Q: A tyrosine on one of the target's strands lies against both a methionine and a leucine of a designed nanobody. The target is Rpo5, a subunit of archaeal DNA-directed RNA polymerase.

Its sequence is: MSEEPETVQVFNVLNHELVPVHEVLDEDEAKALMARYGVKEDQLPKIQVADPAARAAGARPGDIIRVVRMSPTAGKAVAYRFVVEY

The starting nanobody is: QVQLVESGGGLVQAGGSLRLSCAASGNNFSIISMGWYRQTPGSQRELVATIKDLRTNYAGNTNYVDSVKGRFTISGDNAKNTVYLQMSSLKPEDTAVYYCNLLALIIAEMEEKNYWGQGTQVTVSS

Folding the sequences together gives this model.
């Protein structure tokens, strides 16, 4: 088996059951989320663009990230975060 | 924060009917789905029926385990944040503790969370 580069290893870690998956929402998804729940960007909990998982997902300031974690006891858990740079 | 209040269980003879109710209460949450699960001692909790988005009720909005199709009906009242399970043609194998489940978005945290009721006993005698 050939050894894979660090980029593939980071991706595998993000997909591992112990590390939540971070996905950047596209513009339409972000608008739909905010409209459905009646929230504005400034009301969303924040994540730093420098956060390793945000960086691995390719996030930029102003993006919304969907965080999906799988728990053996609680099942799928979804959270949303607004990307900021302070 | 979010609480579930279940009612409607009890003892009934085979062939009988029961209606379960579960009301969700609390502040600043949005219902994604509600449903009913059941469990017998020593077994895993089994899905019975689910309903997405209590605000609309259409064909793709509900799901049932095969063993209850045609006998059980899930419905919702979005004004009351309440889900119902109408159980008809009950059989002894339907005997279980029935649990209400809520998948909600908690708006203050922007997180989806599962909530479970305390359970209500349904006993179907021969």
């Amino acid at each position: 088996m050939s050894e894979e580069p660090e980029t593939v290893q980071v991706f595998n870690v993000l997909n591992h059951e112990l590390v939540p998956v971070h996905e950047v929402l596209d513009e339409d998804e972000a608008k739909a989320l905010m409209a459905r729940y009646g929230v504005k960007e400034d009301q969303l909990p924040k994540i730093q663009v420098a956060d390793p998982a945000a960086r691995a997902a390719g996030a930029r300031p102003g993006d919304i990230i969907r965080v999906v974690r799988m728990s053996p006891t609680a099942g799928k858990a979804v959270a949303y975060r607004f990307v900021v740079e302070y | 924060q979010v609480q579930l209040v279940e009612s409607g269980g009890g003892l009934v003879q085979a062939g009988g009917s029961l209606r379960l109710s579960c009301a969700a209460s609390g502040n600043n949450f949005s219902i994604i789905s509600m449903g009913w699960y059941r469990q017998t001692p020593g077994s895993q909790r089994e899905l019975v029926a689910t309903i997405k988005d209590l605000r609309t009720n259409y064909a793709g909005n509900t799901n049932y385990v095969d063993s209850v199709k045609g006998r059980f009906t899930i419905s919702g009242d979005n004004a009351k944040n309440t889900v119902y399970l109408q159980m008809s043609s009950l059989k002894p194998e339907d005997t279980a503790v029935y649990y209400c489940n809520l998948l909600a978005l908690i708006i203050a945290e922007m997180e989806e969370k599962n909530y479970w009721g305390q359970g209500t006993q349904v006993t179907v005698s021969s």

How do the two fit together?

A: All structures and binding effects here are computed predictions, with no laboratory measurement behind them. That tyrosine is the target's Tyr80. The binder's CDR3 loop runs along the strand that carries it, pairing backbone to backbone, while CDR1 meets a helix at the target's Tyr37. Numbering is sequential along each chain and follows no antibody scheme. Each variant is compared with the reference, the best design so far.

Q: The binder's Glu111 lies against the target's Ala79 and forms a salt bridge with Arg81. What does mutating Glu111 to Ile do?

A: The modelled interaction gets much weaker, and no reliable pose emerges. Isoleucine cannot pair with arginine, so the lost charge is a likely cause.

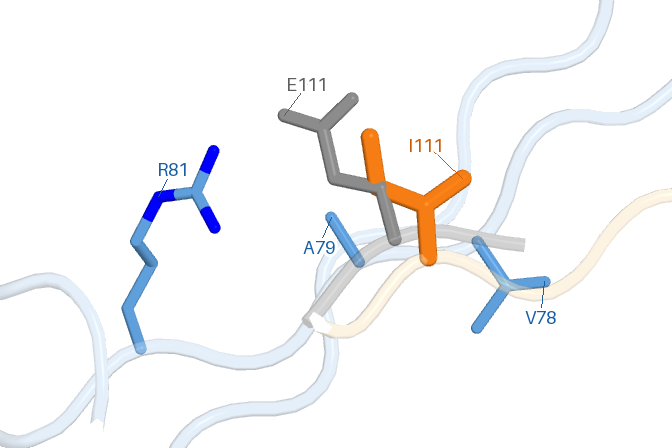
Glu111 to Ile near the target's Val78, Ala79 and Arg81, with the old side chain gray, the new one orange and target residues blue. Here and below, any dashes link polar atoms that lie close in one sampled model; the text counts only contacts that most of the models share.

Q: Suppose the binder takes Ser30 to Phe, Ile32 to Val, Leu105 to Tyr and Asn114 to Ile together. Ser30 touches the target's Tyr37, and Leu105 touches Tyr37 and Tyr80. Ile32 only grazes Arg36 and Tyr37, as Asn114 does Ala74 and Lys76.

A: This variant has a far weaker modelled interaction. Its placement is uncertain, and the blame cannot be assigned to any one mutation.

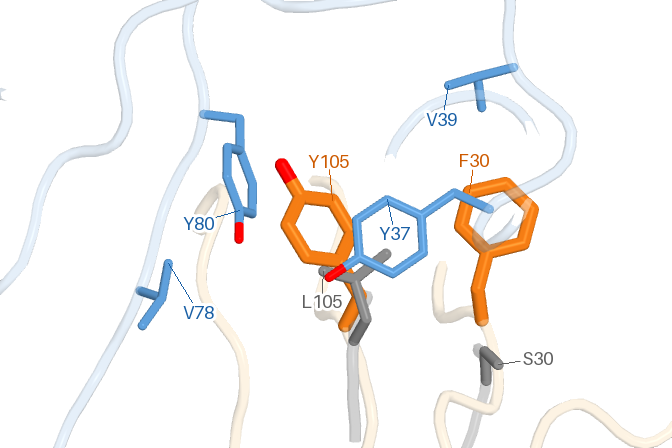
Leu105 to Tyr and Ser30 to Phe, with the target's Tyr37, Val39, Val78 and Tyr80.

Q: What about Leu105 to Val alone, where the binder meets those two target tyrosines?

A: Predicted binding weakens sharply, with no dependable pose. Valine is also hydrophobic, but it is shorter and probably cannot reach both rings.

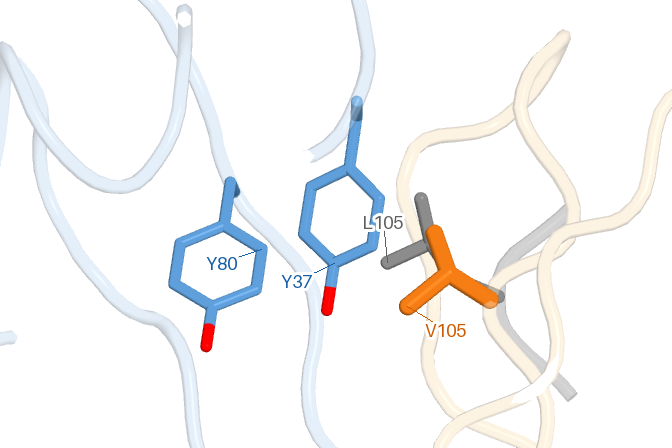
Leu105 to Val beside the target's Tyr37 and Tyr80.

Q: The binder's Asn114 hardly reaches the target's Ala74 and Lys76. How does Asn114 to Tyr fare?

A: The modelled interaction gets stronger, and this variant becomes the reference. Tyr114 rests against Ala74, Gly75 and Lys76 and hydrogen-bonds to the Lys76 backbone. A broad ring with a hydroxyl seems well suited to this turn, where small side chains leave the backbone accessible. The binder's Glu111 also gains a salt bridge to the target's Arg69, which may contribute.

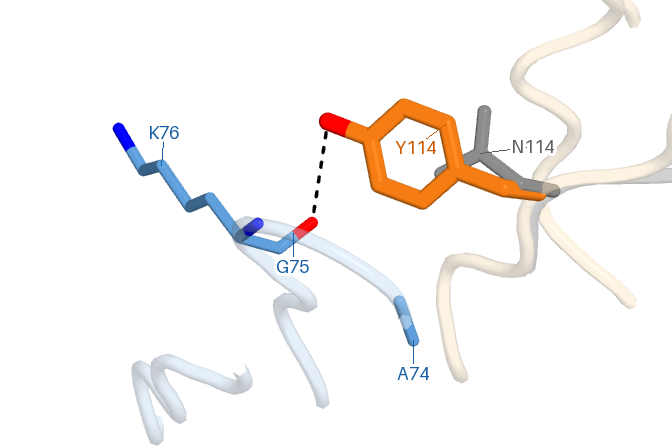
Asn114 to Tyr alongside the target's Ala74, Gly75 and Lys76.

Q: The binder's Met110 nestles among the target's Leu33, Val39, Leu44, Pro45 and Tyr80, and its backbone hydrogen-bonds to that of Tyr80. What happens with Met110 to Ile?

A: The result is a much weaker modelled interaction and no trustworthy pose. Methionine's slender, flexible chain can thread into a hydrophobic pocket. Isoleucine is shorter and branches next to the backbone, so it probably fits this one poorly.

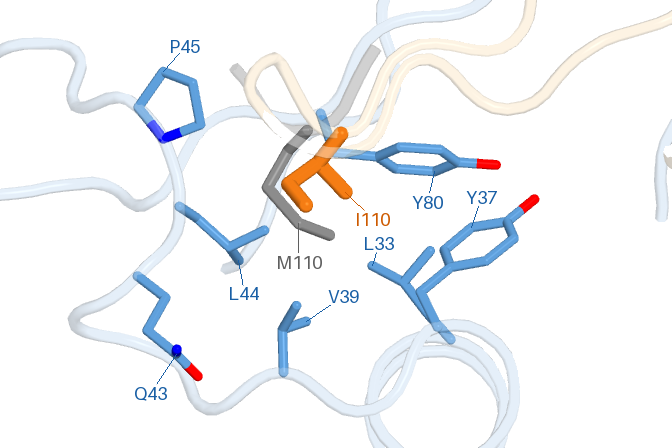
Met110 to Ile among target residues including Leu33, Val39, Leu44, Pro45 and Tyr80.

Q: The binder's Glu112 contacts the target's Val78, and their backbones are hydrogen-bonded. And Glu112 to Gln?

A: That strengthens the modelled interaction, so Gln112 joins Tyr114 in the reference. Glutamine keeps the existing contacts, touches Ala77 too, and adds a side-chain hydrogen bond to the Val78 backbone. Its amide can donate a hydrogen bond where a charged glutamate cannot, which plausibly explains the gain.

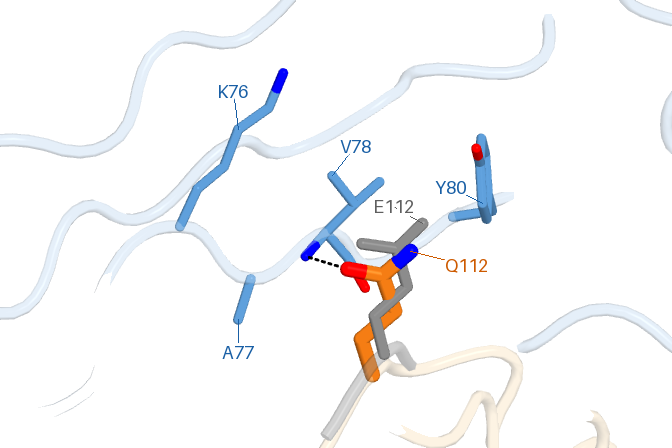
Glu112 to Gln with the target's Lys76, Ala77, Val78 and Tyr80.

Q: In this reference, the binder's Tyr114 covers the target's Ala74, Gly75 and Lys76 and hydrogen-bonds to the backbone at Ala74 and Lys76. What follows from Tyr114 to Gly?

A: The modelled interaction weakens greatly, and the binder has no clear placement. Glycine offers no side chain to cover the turn, and its flexibility may also loosen CDR3.

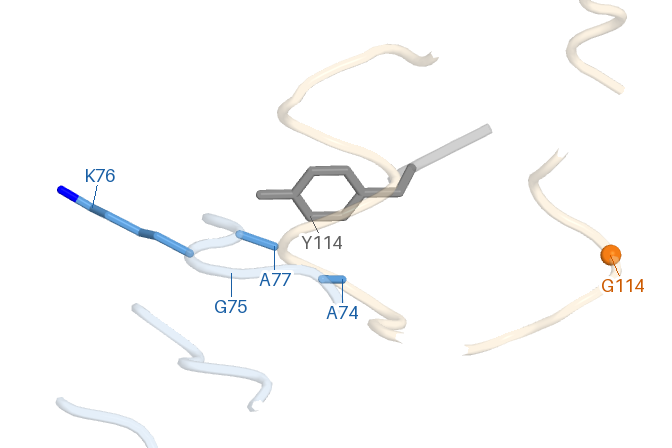
Tyr114 to Gly laid onto the reference pose, near the target's Ala74, Gly75, Lys76 and Ala77.

Q: And Tyr114 to Leu, against that same turn?

A: Here the modelled interaction is weaker. Leu114 touches only the target's Ala74, and the hydrogen bonds are gone. Hydrophobic bulk alone appears to replace just part of what tyrosine provides.

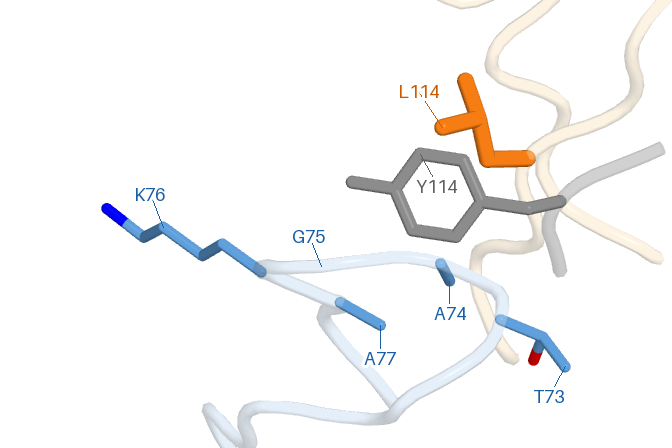
Tyr114 to Leu beside the target's stretch from Thr73 to Ala77.

Q: The binder's Gln112 lies against the target's Ala77 and Val78, bonding to the Val78 backbone through both side chain and main chain. How about Gln112 to Tyr?

A: Predicted binding is far weaker, and the pose is unresolved. A rigid ring may be too bulky where the two backbones run so close together.

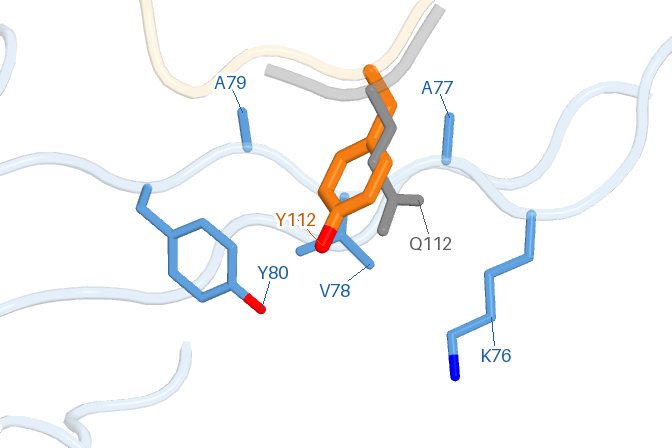
Gln112 to Tyr laid onto the reference pose, by the target's Lys76 through Tyr80.

Q: What does Gln112 to Asp do at that contact with Ala77 and Val78?

A: It leaves the modelled interaction much weaker, without a credible pose. Aspartate lacks the amide donor, but so does the starting glutamate, which docks. Its shorter reach, holding the charge near the paired backbones, is the likelier trouble.

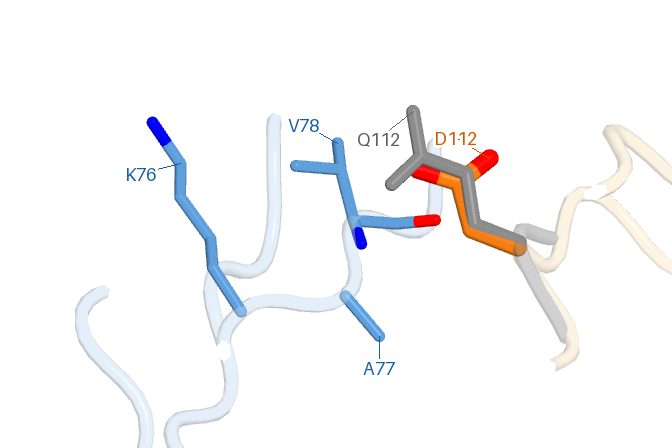
Gln112 to Asp laid onto the reference pose, next to the target's Lys76, Ala77 and Val78.

Q: Over in CDR1, the binder's Ser30 touches the target's Tyr37. What about Ser30 to Phe by itself?

A: The modelled interaction is essentially unchanged, and the reference keeps its serine. Phe30 also touches Tyr37 but finds no new partner, so the ring seems tolerated without adding much.

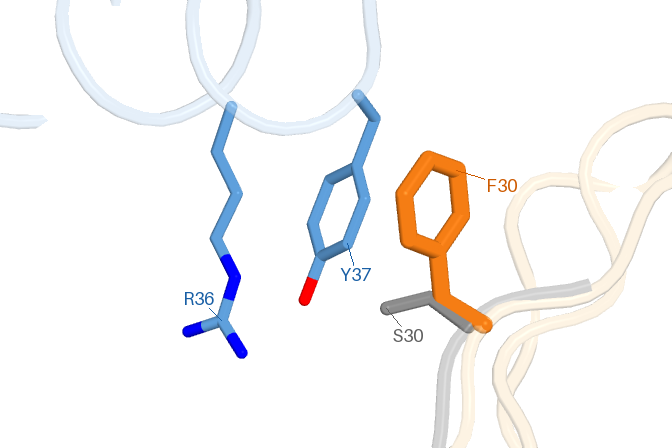
Ser30 to Phe near the target's Arg36 and Tyr37.

Q: Consider Leu103 to Asp, Leu105 to Ile, Gln112 to Glu and Tyr114 to Asn in the binder. Leu103 just brushes the target's Lys76, Leu105 meets Tyr37 and Tyr80, Gln112 holds Ala77 and Val78, and Tyr114 covers the turn.

A: Together they make the modelled interaction much weaker. Asp103 and Asn114 have no lasting target contact, while Ile105 still reaches both tyrosines. Glu112 keeps its backbone pairing and contact with Val78 and hydrogen-bonds to Tyr80, but loses Ala77 and the side-chain bond to Val78. The binder's Arg55 also comes near the target's Arg36, a like charge. Undoing both earlier gains probably hurts, though the individual effects cannot be separated.

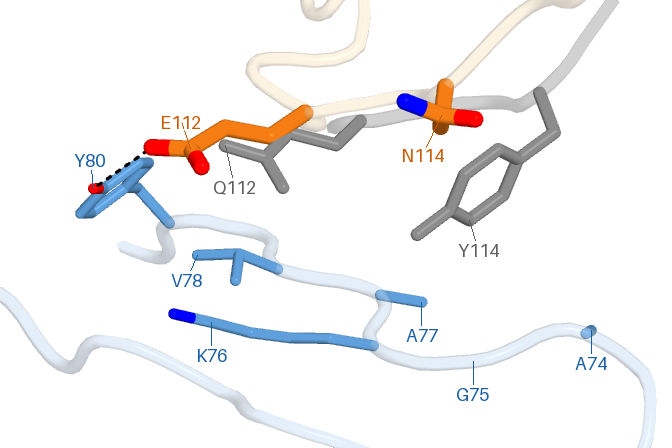
Gln112 to Glu and Tyr114 to Asn, with the target's Ala74 through Val78 and Tyr80.

Q: With the binder's Gln112 against the target's Ala77 and Val78, what comes of Gln112 to Val?

A: A far weaker modelled interaction, with no convincing pose. Valine generally suits strands, but it is short and has no polar tip. This position seems to prefer a long, flexible, polar side chain.

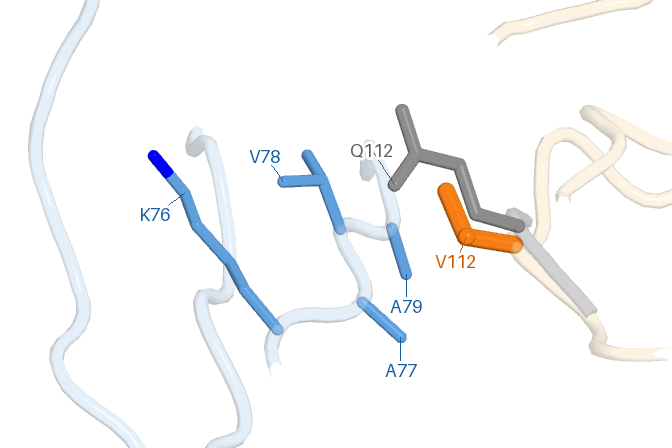
Gln112 to Val laid onto the reference pose, alongside the target's Lys76 through Ala79.

Q: How does Tyr114 to Arg compare, where the binder's ring lies on the target's Ala74, Gly75 and Lys76?

A: The modelled interaction gets weaker. Arg114 hydrogen-bonds to the Ala74 backbone but no longer packs against the turn. Leucine keeps some packing and arginine some bonding, which suggests that tyrosine does better by supplying both.

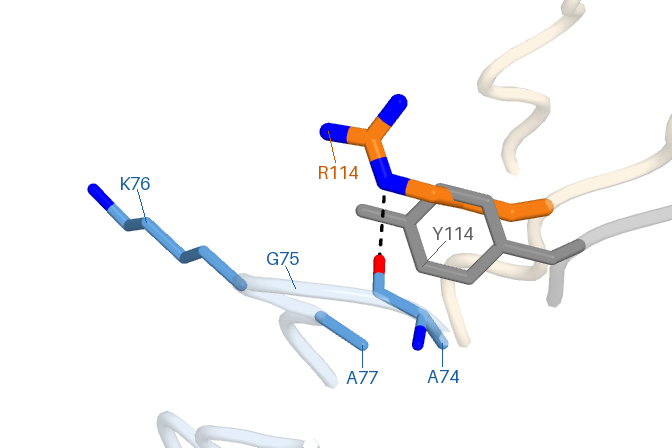
Tyr114 to Arg near the target's Ala74, Gly75, Lys76 and Ala77.

Q: Take Ser30 to Phe, Ile32 to Asp, Asp53 to Asn and Tyr58 to Phe together. The binder's Ser30 touches the target's Tyr37 and Ile32 skims it, while Asp53 and Tyr58, in CDR2, make no consistent contact.

A: With this set the modelled interaction grows stronger, and all four mutations enter the reference. Asp32 forms a salt bridge with the target's Arg36, and both touches and hydrogen-bonds to Tyr37. Phe30 lies against Arg36 and Tyr37. Asn53 and Phe58 still have no regular contact, and the binder's Met110 loses touch with Leu33. An acid complementing the helix's arginine and tyrosine is an attractive explanation, especially as Phe30 alone changes little, but no variant isolates Asp32.

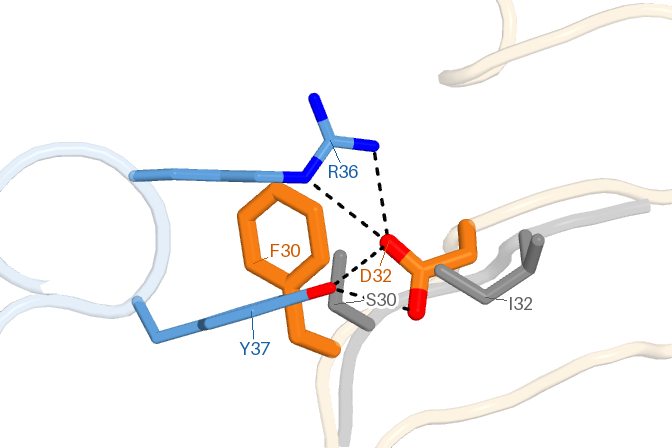
Ile32 to Asp and Ser30 to Phe beside the target's Arg36 and Tyr37.

Q: The binder's Met110 now sits among the target's Tyr37, Val39, Leu44, Pro45 and Tyr80, still paired with the Tyr80 backbone. What about Met110 to Arg?

A: Predicted binding becomes much weaker, and no pose stands out. Arginine is long and flexible like methionine, but burying its charge in a hydrophobic pocket is probably costly.

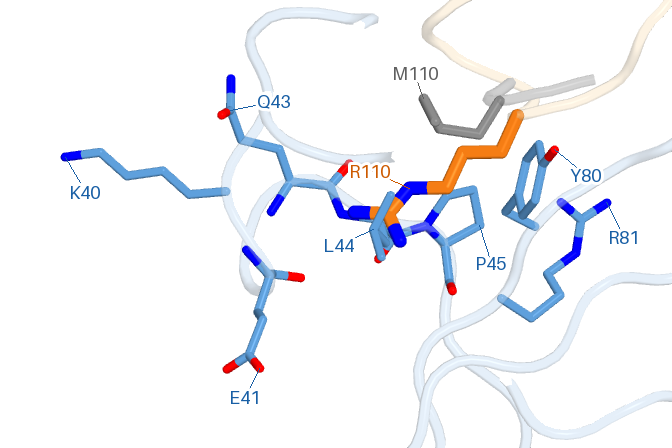
Met110 to Arg laid onto the reference pose, with target residues including Leu44, Pro45 and Tyr80.

Q: And Leu105 to Gly, where the binder's leucine touches the target's Tyr37 and Tyr80?

A: The modelled interaction turns far weaker, with the docking left in doubt. Removing the side chain presumably leaves a gap by the two rings, in line with the valine result.

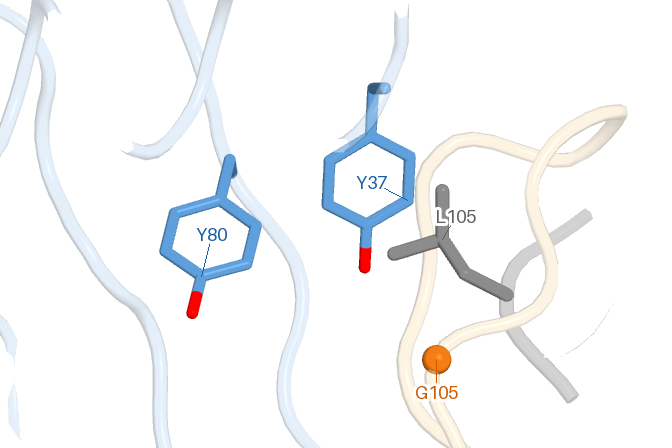
Leu105 to Gly next to the target's Tyr37 and Tyr80.

Q: What of Phe30 to Tyr, Asn53 to Trp, Leu105 to Tyr and Gln112 to Val? The binder's Phe30 touches the target's Arg36 and Tyr37, Asn53 has no stable contact, Leu105 meets both tyrosines, and Gln112 holds Ala77 and Val78.

A: The combination greatly weakens the modelled interaction and yields no reliable pose. Val112 is a suspect, since it does the same alone in an earlier reference. Tyr105 may crowd the target's rings, but it only ever appears with other mutations.

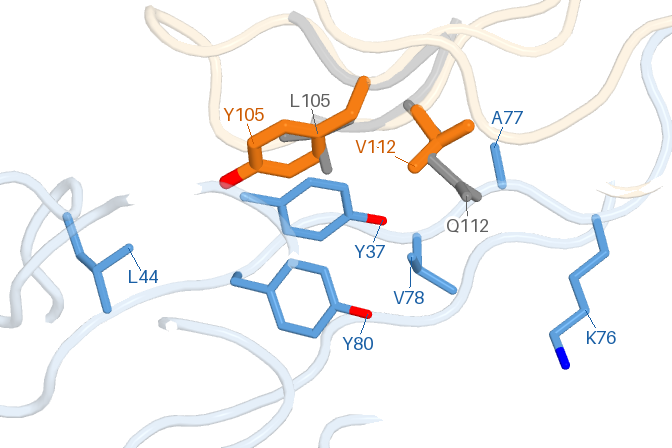
Gln112 to Val and Leu105 to Tyr laid onto the reference pose, with target residues including Tyr37, Ala77, Val78 and Tyr80.

Q: Which design comes out best overall?

A: The one carrying Phe30, Asp32, Asn53, Phe58, Gln112 and Tyr114. Its modelled interaction is much stronger than the starting design's, and its interface is predicted with confidence.

Its sequence is: QVQLVESGGGLVQAGGSLRLSCAASGNNFFIDSMGWYRQTPGSQRELVATIKNLRTNFAGNTNYVDSVKGRFTISGDNAKNTVYLQMSSLKPEDTAVYYCNLLALIIAEMEQKYYWGQGTQVTVSS

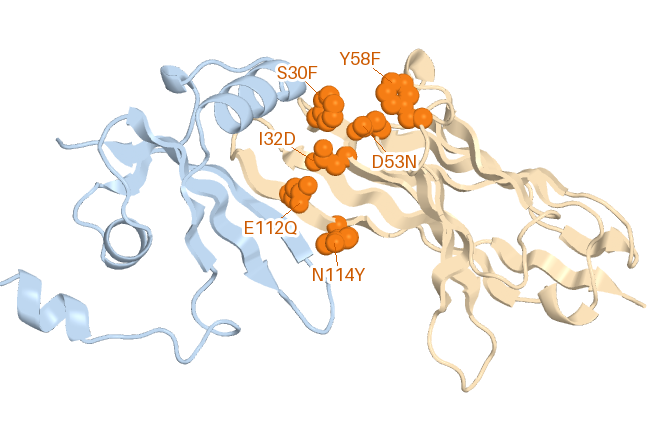
The whole final complex, with the target pale blue, the binder pale orange and side chains that differ from the start as orange spheres.

Q: So what does this target want from a binder?

A: The predictions favor a CDR3 whose residues 109, 110 and 112 hydrogen-bond along the target's strand from Val78 to Arg81. On the binder, they favor methionine at 110 for the hydrophobic pocket, leucine at 105 against the target's Tyr37 and Tyr80, and glutamate at 111 for Arg69 and Arg81. Glutamine at 112 and tyrosine at 114 each combine packing with hydrogen bonds to the target's backbone. In CDR1, Asp32 and Phe30 facing the target's Arg36 and Tyr37 are favored, though only as part of a set.

The predictions argue against shrinking 105, putting isoleucine or arginine at 110, trading the acid at 111 for a hydrophobic residue, using short or aromatic side chains at 112, and giving up the tyrosine at 114.